# Fitting a helical minibinder to ribosomal protein uL23

This site on archaeal uL23, a protein of the large ribosomal subunit, posed a problem of mixed chemistry. Greasy leucine, methionine and phenylalanine side chains lay beside charged groups and exposed backbone. A binder had to cover the nonpolar surface without leaving polar atoms cut off from water and short of partners.

The target sequence: MKNYDVLINPLTTEKSVRLMETENKLTFIVAKNASKKMIKDAAETLFSLKVKKVNTHNNLGKKIAVVTLHPDFNAMDVATKLGII

The starting design, a 90-residue minibinder: MSLDERLDIVKREFLRRLREDGQEDAAREFDRAFEALLEKREEWKREIGEEDANNLAMLFATMLARFAANHLPGGPELVDYAVRLFREYQ

All structures and outcomes were computed rather than measured, with each swap judged by how a structure prediction model rated the interface. Each step was made on the best design so far, called the reference, and compared with it.

## 1. R66P

With R66P in helix 3, the binder ranked far worse. The arginine had rested against target L82, whereas the variant could not be placed with confidence. Proline lacks the backbone NH that a helix uses for hydrogen bonding, so distortion of the helix may have mattered more than the lost contact.

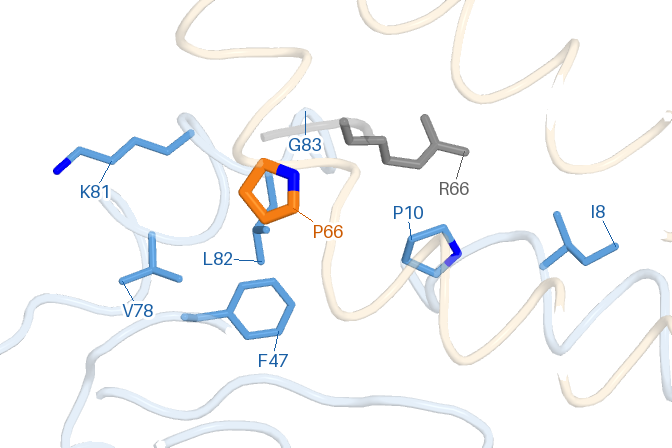
R66P laid onto the earlier pose near target K81, L82 and G83, with the old side chain gray, the new one orange and target residues blue. Here and below, any dashes link polar atoms that lie close in one sampled model; the discussion ignores those that don't recur across predictions.

## 2. A33S

The helix 2 swap A33S left the ranking about the same and was not kept. Alanine had touched target L46; serine instead hydrogen-bonded to that residue's backbone, and binder L59 picked up target L7. A hydroxyl must give up water to form such a bond, which may explain the even trade.

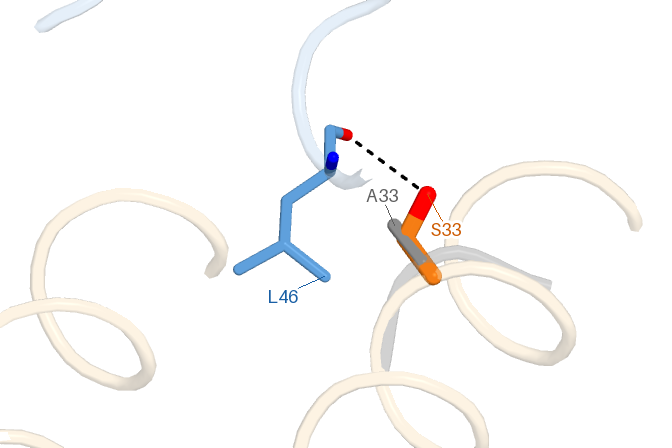
A33S beside target L46.

## 3. L37I

Predicted affinity fell sharply with L37I, also in helix 2. Both side chains met target L46, but binder L64 lost its own contact with that residue. Isoleucine branches closer to the backbone and is less suited to helices, so it may have disturbed the local packing. The contacts alone did not explain so large a drop.

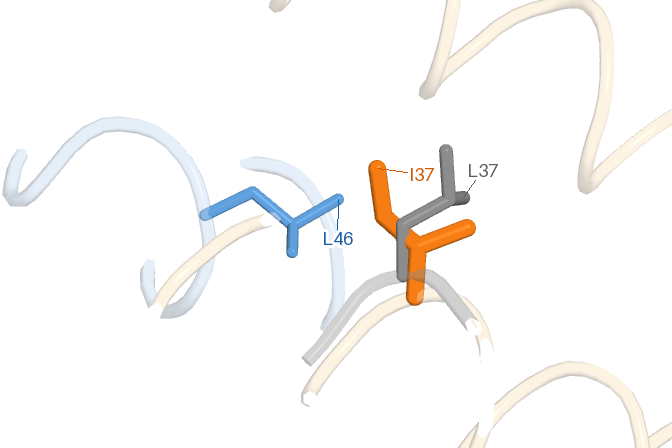
L37I next to target L46.

## 4. E47K

Reversing a charge in helix 2 with E47K put the design far behind in the prediction. The glutamate had lain against target M38, and with lysine no reliable binding arrangement emerged. No salt bridge to the target was at stake, leaving the cause unclear, though extra positive charge may have been unwelcome near this lysine-rich stretch of uL23.

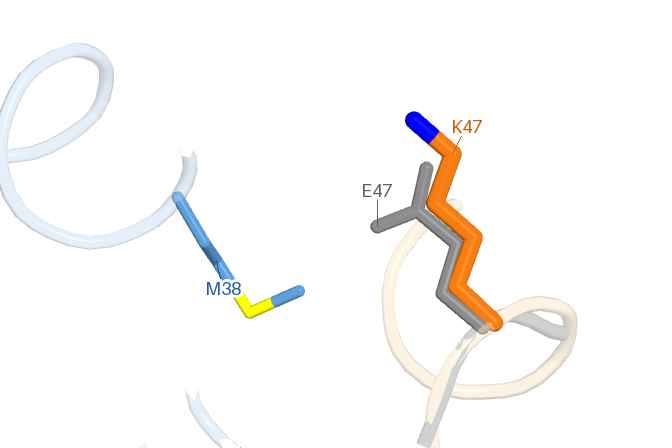
E47K superimposed on the earlier pose, with target M38.

## 5. E51P

E51P, in helix 3, ranked much worse. Although the glutamate had made no consistent contact with the target, the model became unsure where the binder belonged. Proline plausibly altered the backbone that positioned neighboring binder D52 for its hydrogen bond to target N33.

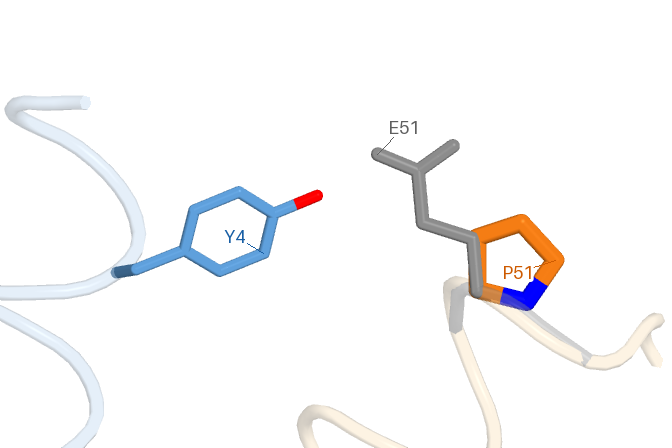
E51P overlaid on the earlier pose, with target Y4.

## 6. A33F

Enlarging a helix 2 side chain through A33F caused a steep fall in predicted affinity. Alanine had fitted against target L46, but phenylalanine yielded no convincing complex. Since serine had been tolerated, the likely limit was space: room for a hydroxyl, but not for an aromatic ring.

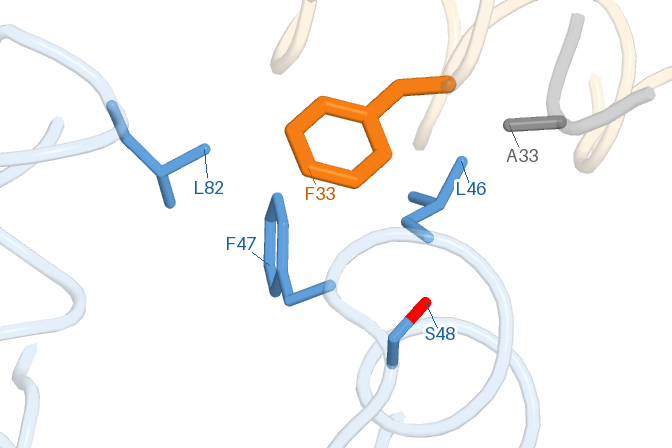
A33F among target L46, F47, S48 and L82.

## 7. L64Y

The design carrying L64Y in helix 3 came out far behind in the prediction. Leucine had nestled against target L46 and F47, while the tyrosine variant found no dependable placement. Its longer, rigid side chain may have crowded this nonpolar patch or buried a hydroxyl without a partner.

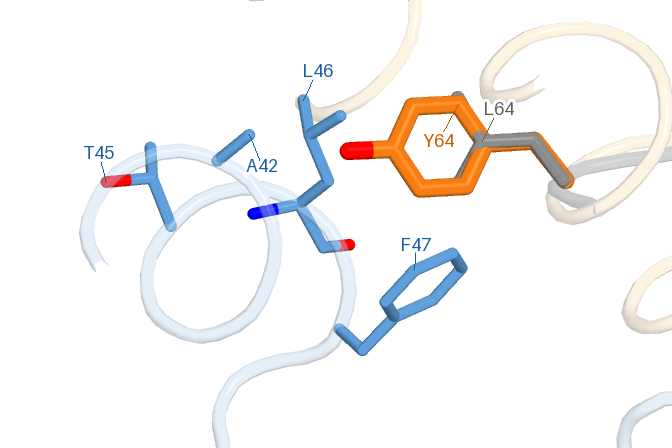
L64Y laid onto the earlier pose near target A42, T45, L46 and F47.

## 8. M63L

M63L, in helix 3, ranked better and became the reference. Methionine had reached target F28, F47 and L82; leucine kept the phenylalanines and let go of L82. Elsewhere, binder R32 gained a hydrogen bond to the backbone of target L46, while binder L64 lost touch with that residue.

Leucine has fewer rotatable bonds than methionine, so it may have filled the space beside the aromatic rings while surrendering less freedom. The new hydrogen bond could also have contributed.

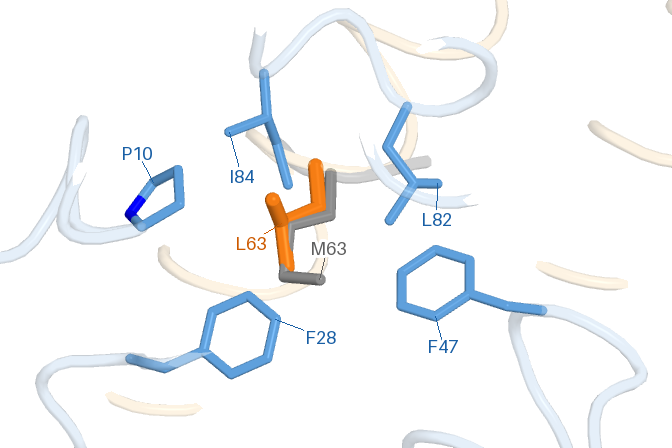
M63L with target P10, F28, F47, L82 and I84.

## 9. L59A

Trimming a helix 3 side chain with L59A lowered predicted affinity greatly. Leucine had leaned on target N9, whereas alanine met target V6 and I8. Binder A33, D52 and M58 also lost their respective contacts with target L46, A31 and L7. Such scattered losses suggested that leucine's bulk had helped seat the whole binder.

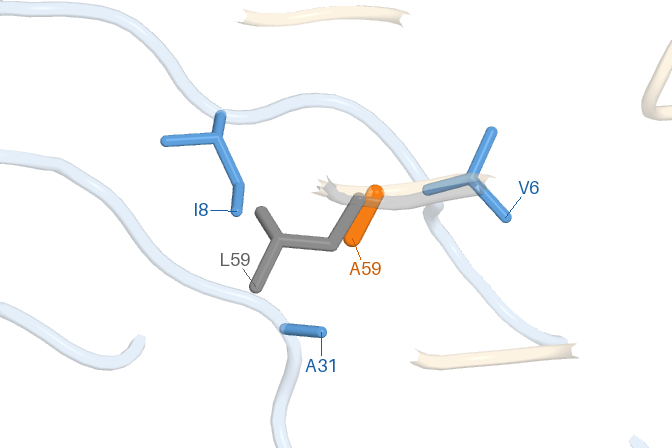
L59A with the old binder laid onto the new pose, near target V6, I8 and A31.

## 10. L37K

L37K, in helix 2, ranked far below the reference. Leucine had helped cover target L46, and with lysine the binder's position became uncertain. Holding a charge against that greasy side chain was probably costly. Together with the isoleucine result, this suggested a need for both nonpolar character and leucine's particular shape.

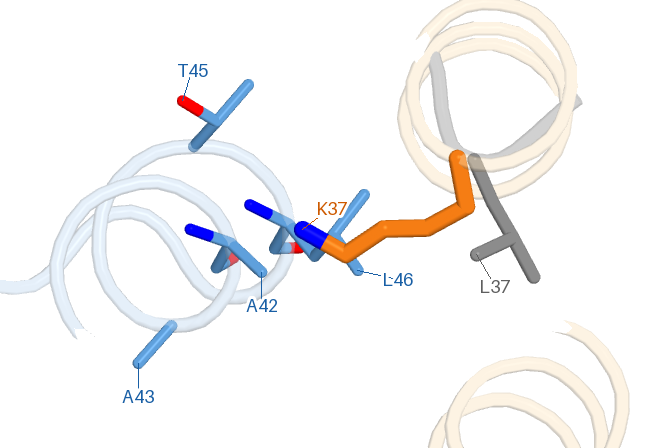
L37K superimposed on the earlier pose, with target A42, A43, T45 and L46.

## 11. F60H

Predicted affinity dropped steeply with F60H in helix 3. Phenylalanine had spanned target A42, L46 and F47, but histidine gave no trustworthy arrangement. Its ring is aromatic too, yet smaller and more polar, and this patch probably offered its nitrogens little in exchange for water.

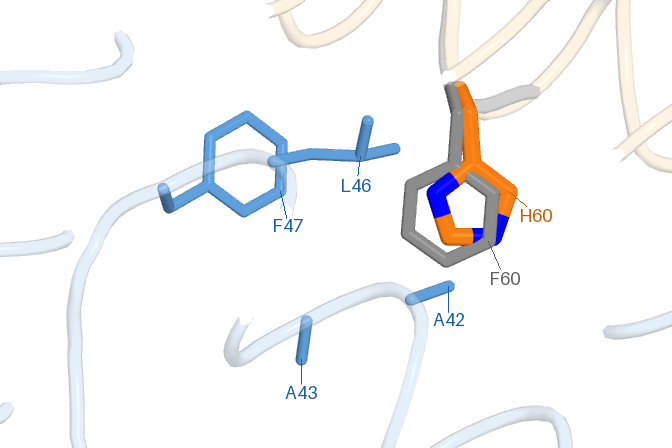
F60H overlaid on the earlier pose, facing target A42, A43, L46 and F47.

## 12. L63E

After the helix 3 swap L63E, the design trailed far behind in the prediction. Leucine had sat against target F28 and F47; with glutamate, the model could not settle on a complex. A carboxylate is expensive to strip of water, and those rings would have offered little compensation.

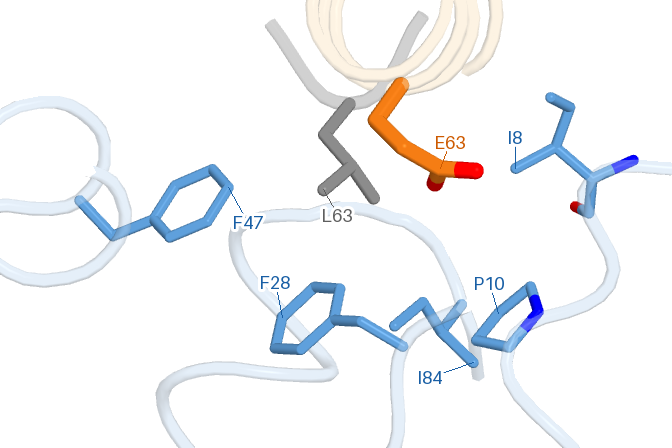
L63E near target P10, F28, F47 and I84.

## 13. F60E

F60E, in helix 3, ranked much worse. The ring covering target A42, L46 and F47 was gone, and no well-defined binding mode remained. As with histidine, the likely trouble was a smaller, polar group facing a hydrophobic surface, here with a full charge added.

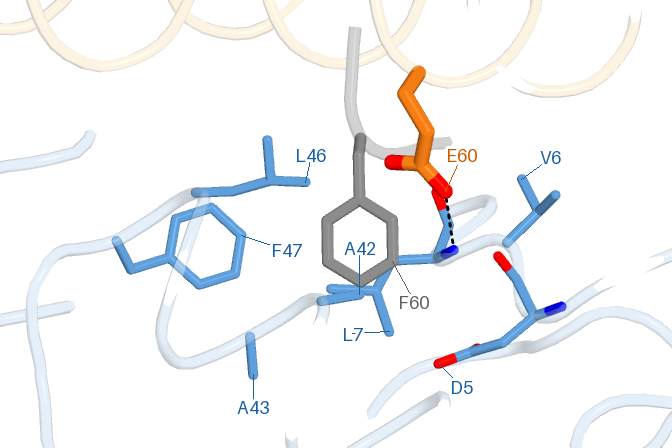
F60E with target residues including A42, A43, L46 and F47.

## 14. L63A

A large fall in predicted affinity followed L63A in helix 3. Alanine still touched target F47 but no longer reached F28, and a new contact between binder L59 and target V30 did not make up the difference. Because this swap added no charge, it suggested that position 63 needed volume as well as nonpolar chemistry.

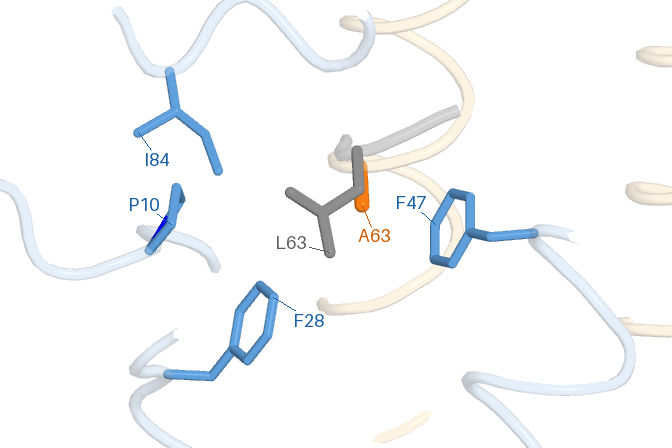
L63A beside target P10, F28, F47 and I84.

## 15. N55A

N55A, in helix 3, came out roughly level in the prediction, so the reference stood. Asparagine had lacked a regular partner on the target. Alanine met target Y4, while binder M58 lost target L7, and these small changes may have offset each other.

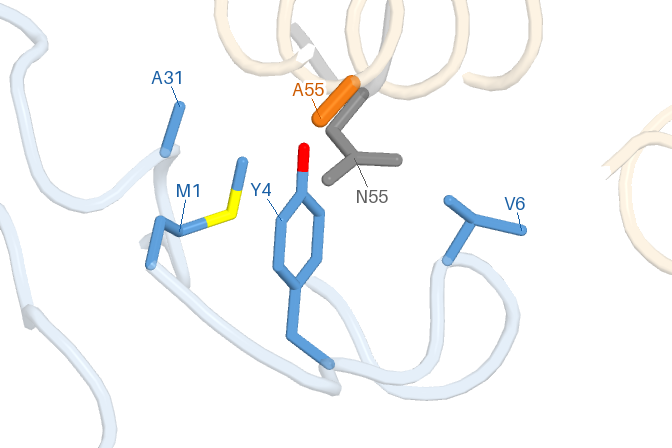
N55A with target M1, Y4, V6 and A31.

## 16. F67Q

Predicted affinity rose with F67Q in helix 3, and the swap joined M63L in the reference. Phenylalanine had been touching target K81; glutamine lay against both K81 and L82. Binder N55 and L59 gained contacts with target V6 and V30, respectively, while binder D52 lost target A31.

Glutamine can pack through its methylene groups while leaving its amide in water, which may have suited a spot between a lysine and a leucine. It showed no hydrogen bond to the target, and the distant changes suggested that a small shift of the helix also played a part.

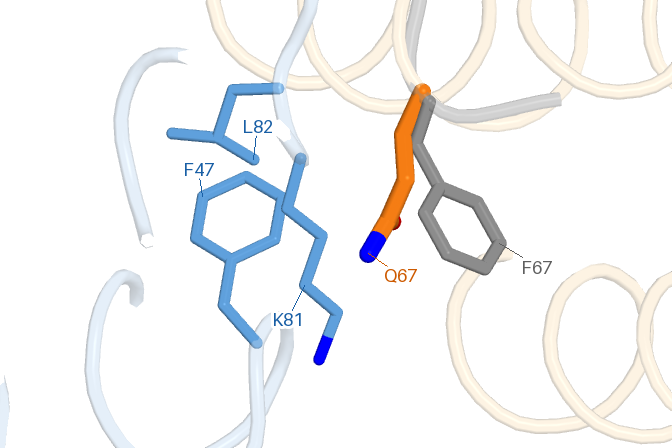
F67Q alongside target F47, K81 and L82.

## 17. V83I

The ranking was essentially unchanged by V83I in helix 4, and the swap was not carried forward. Valine had only grazed target L7, whereas isoleucine rested on target I8. Binder D52 and L63 gained target A31 and I84, respectively, but binder N55, L56 and Q67 lost target V6, A31 and K81. The added carbon seemed to redistribute the packing without improving it.

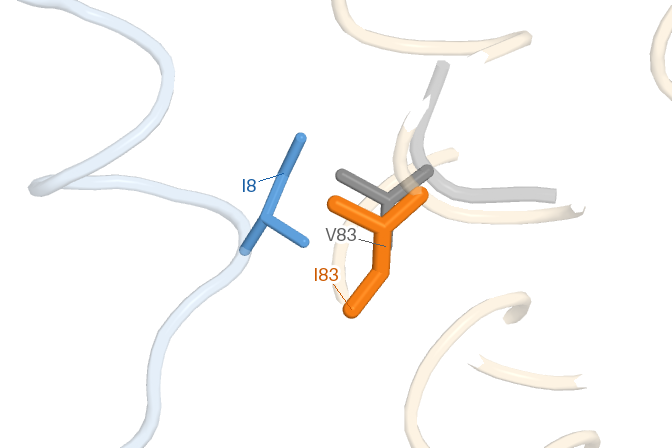
V83I next to target I8.

## 18. F60V

With F60V in helix 3, the design came out far behind in the prediction. Phenylalanine had bridged target A42, L46 and F47, and the valine variant could not be positioned reliably. Valine is nonpolar, so greasiness alone was apparently insufficient. Taken with histidine and glutamate, it pointed to a need for a broad hydrophobic side chain.

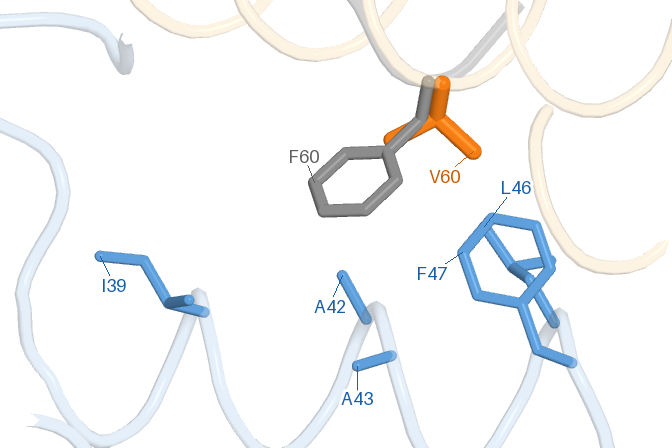
F60V among target I39, A42, A43, L46 and F47.

## The resulting design

The best design carried M63L and F67Q. It ranked far better than the start, and its interface was predicted with confidence.

Its sequence: MSLDERLDIVKREFLRRLREDGQEDAAREFDRAFEALLEKREEWKREIGEEDANNLAMLFATLLARQAANHLPGGPELVDYAVRLFREYQ

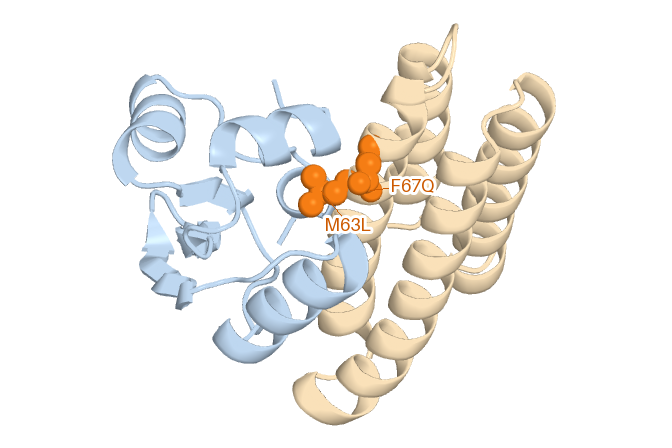
The whole final complex, with the target pale blue, the binder pale orange and the changed side chains, L63 and Q67, as orange spheres.

## What this target wants from a binder

The predictions favored a closely fitted nonpolar center. Binder F60 supplied a large ring over target A42, L46 and F47. Leucine was the best residue tried at binder position 63, against target F28 and F47, and also at positions 37, 59 and 64. Binder position 33 did best with a small side chain, either alanine or serine.

Around that center, the favored design was more polar. Glutamine outranked phenylalanine at binder position 67, and glutamate outranked lysine at 47. Binder K40 formed a salt bridge with target D41, binder D52 and R66 hydrogen-bonded to target N33 and N9, and binder R32 and N70 bonded to target backbone, although no step isolated the value of these bonds. Binder positions 55 and 83 tolerated the modest changes tried.

The predictions argued against putting charged or polar groups on the aromatic patch, shrinking the central side chains, forcing rings into tight positions, and placing proline at binder position 51 or 66 in helix 3.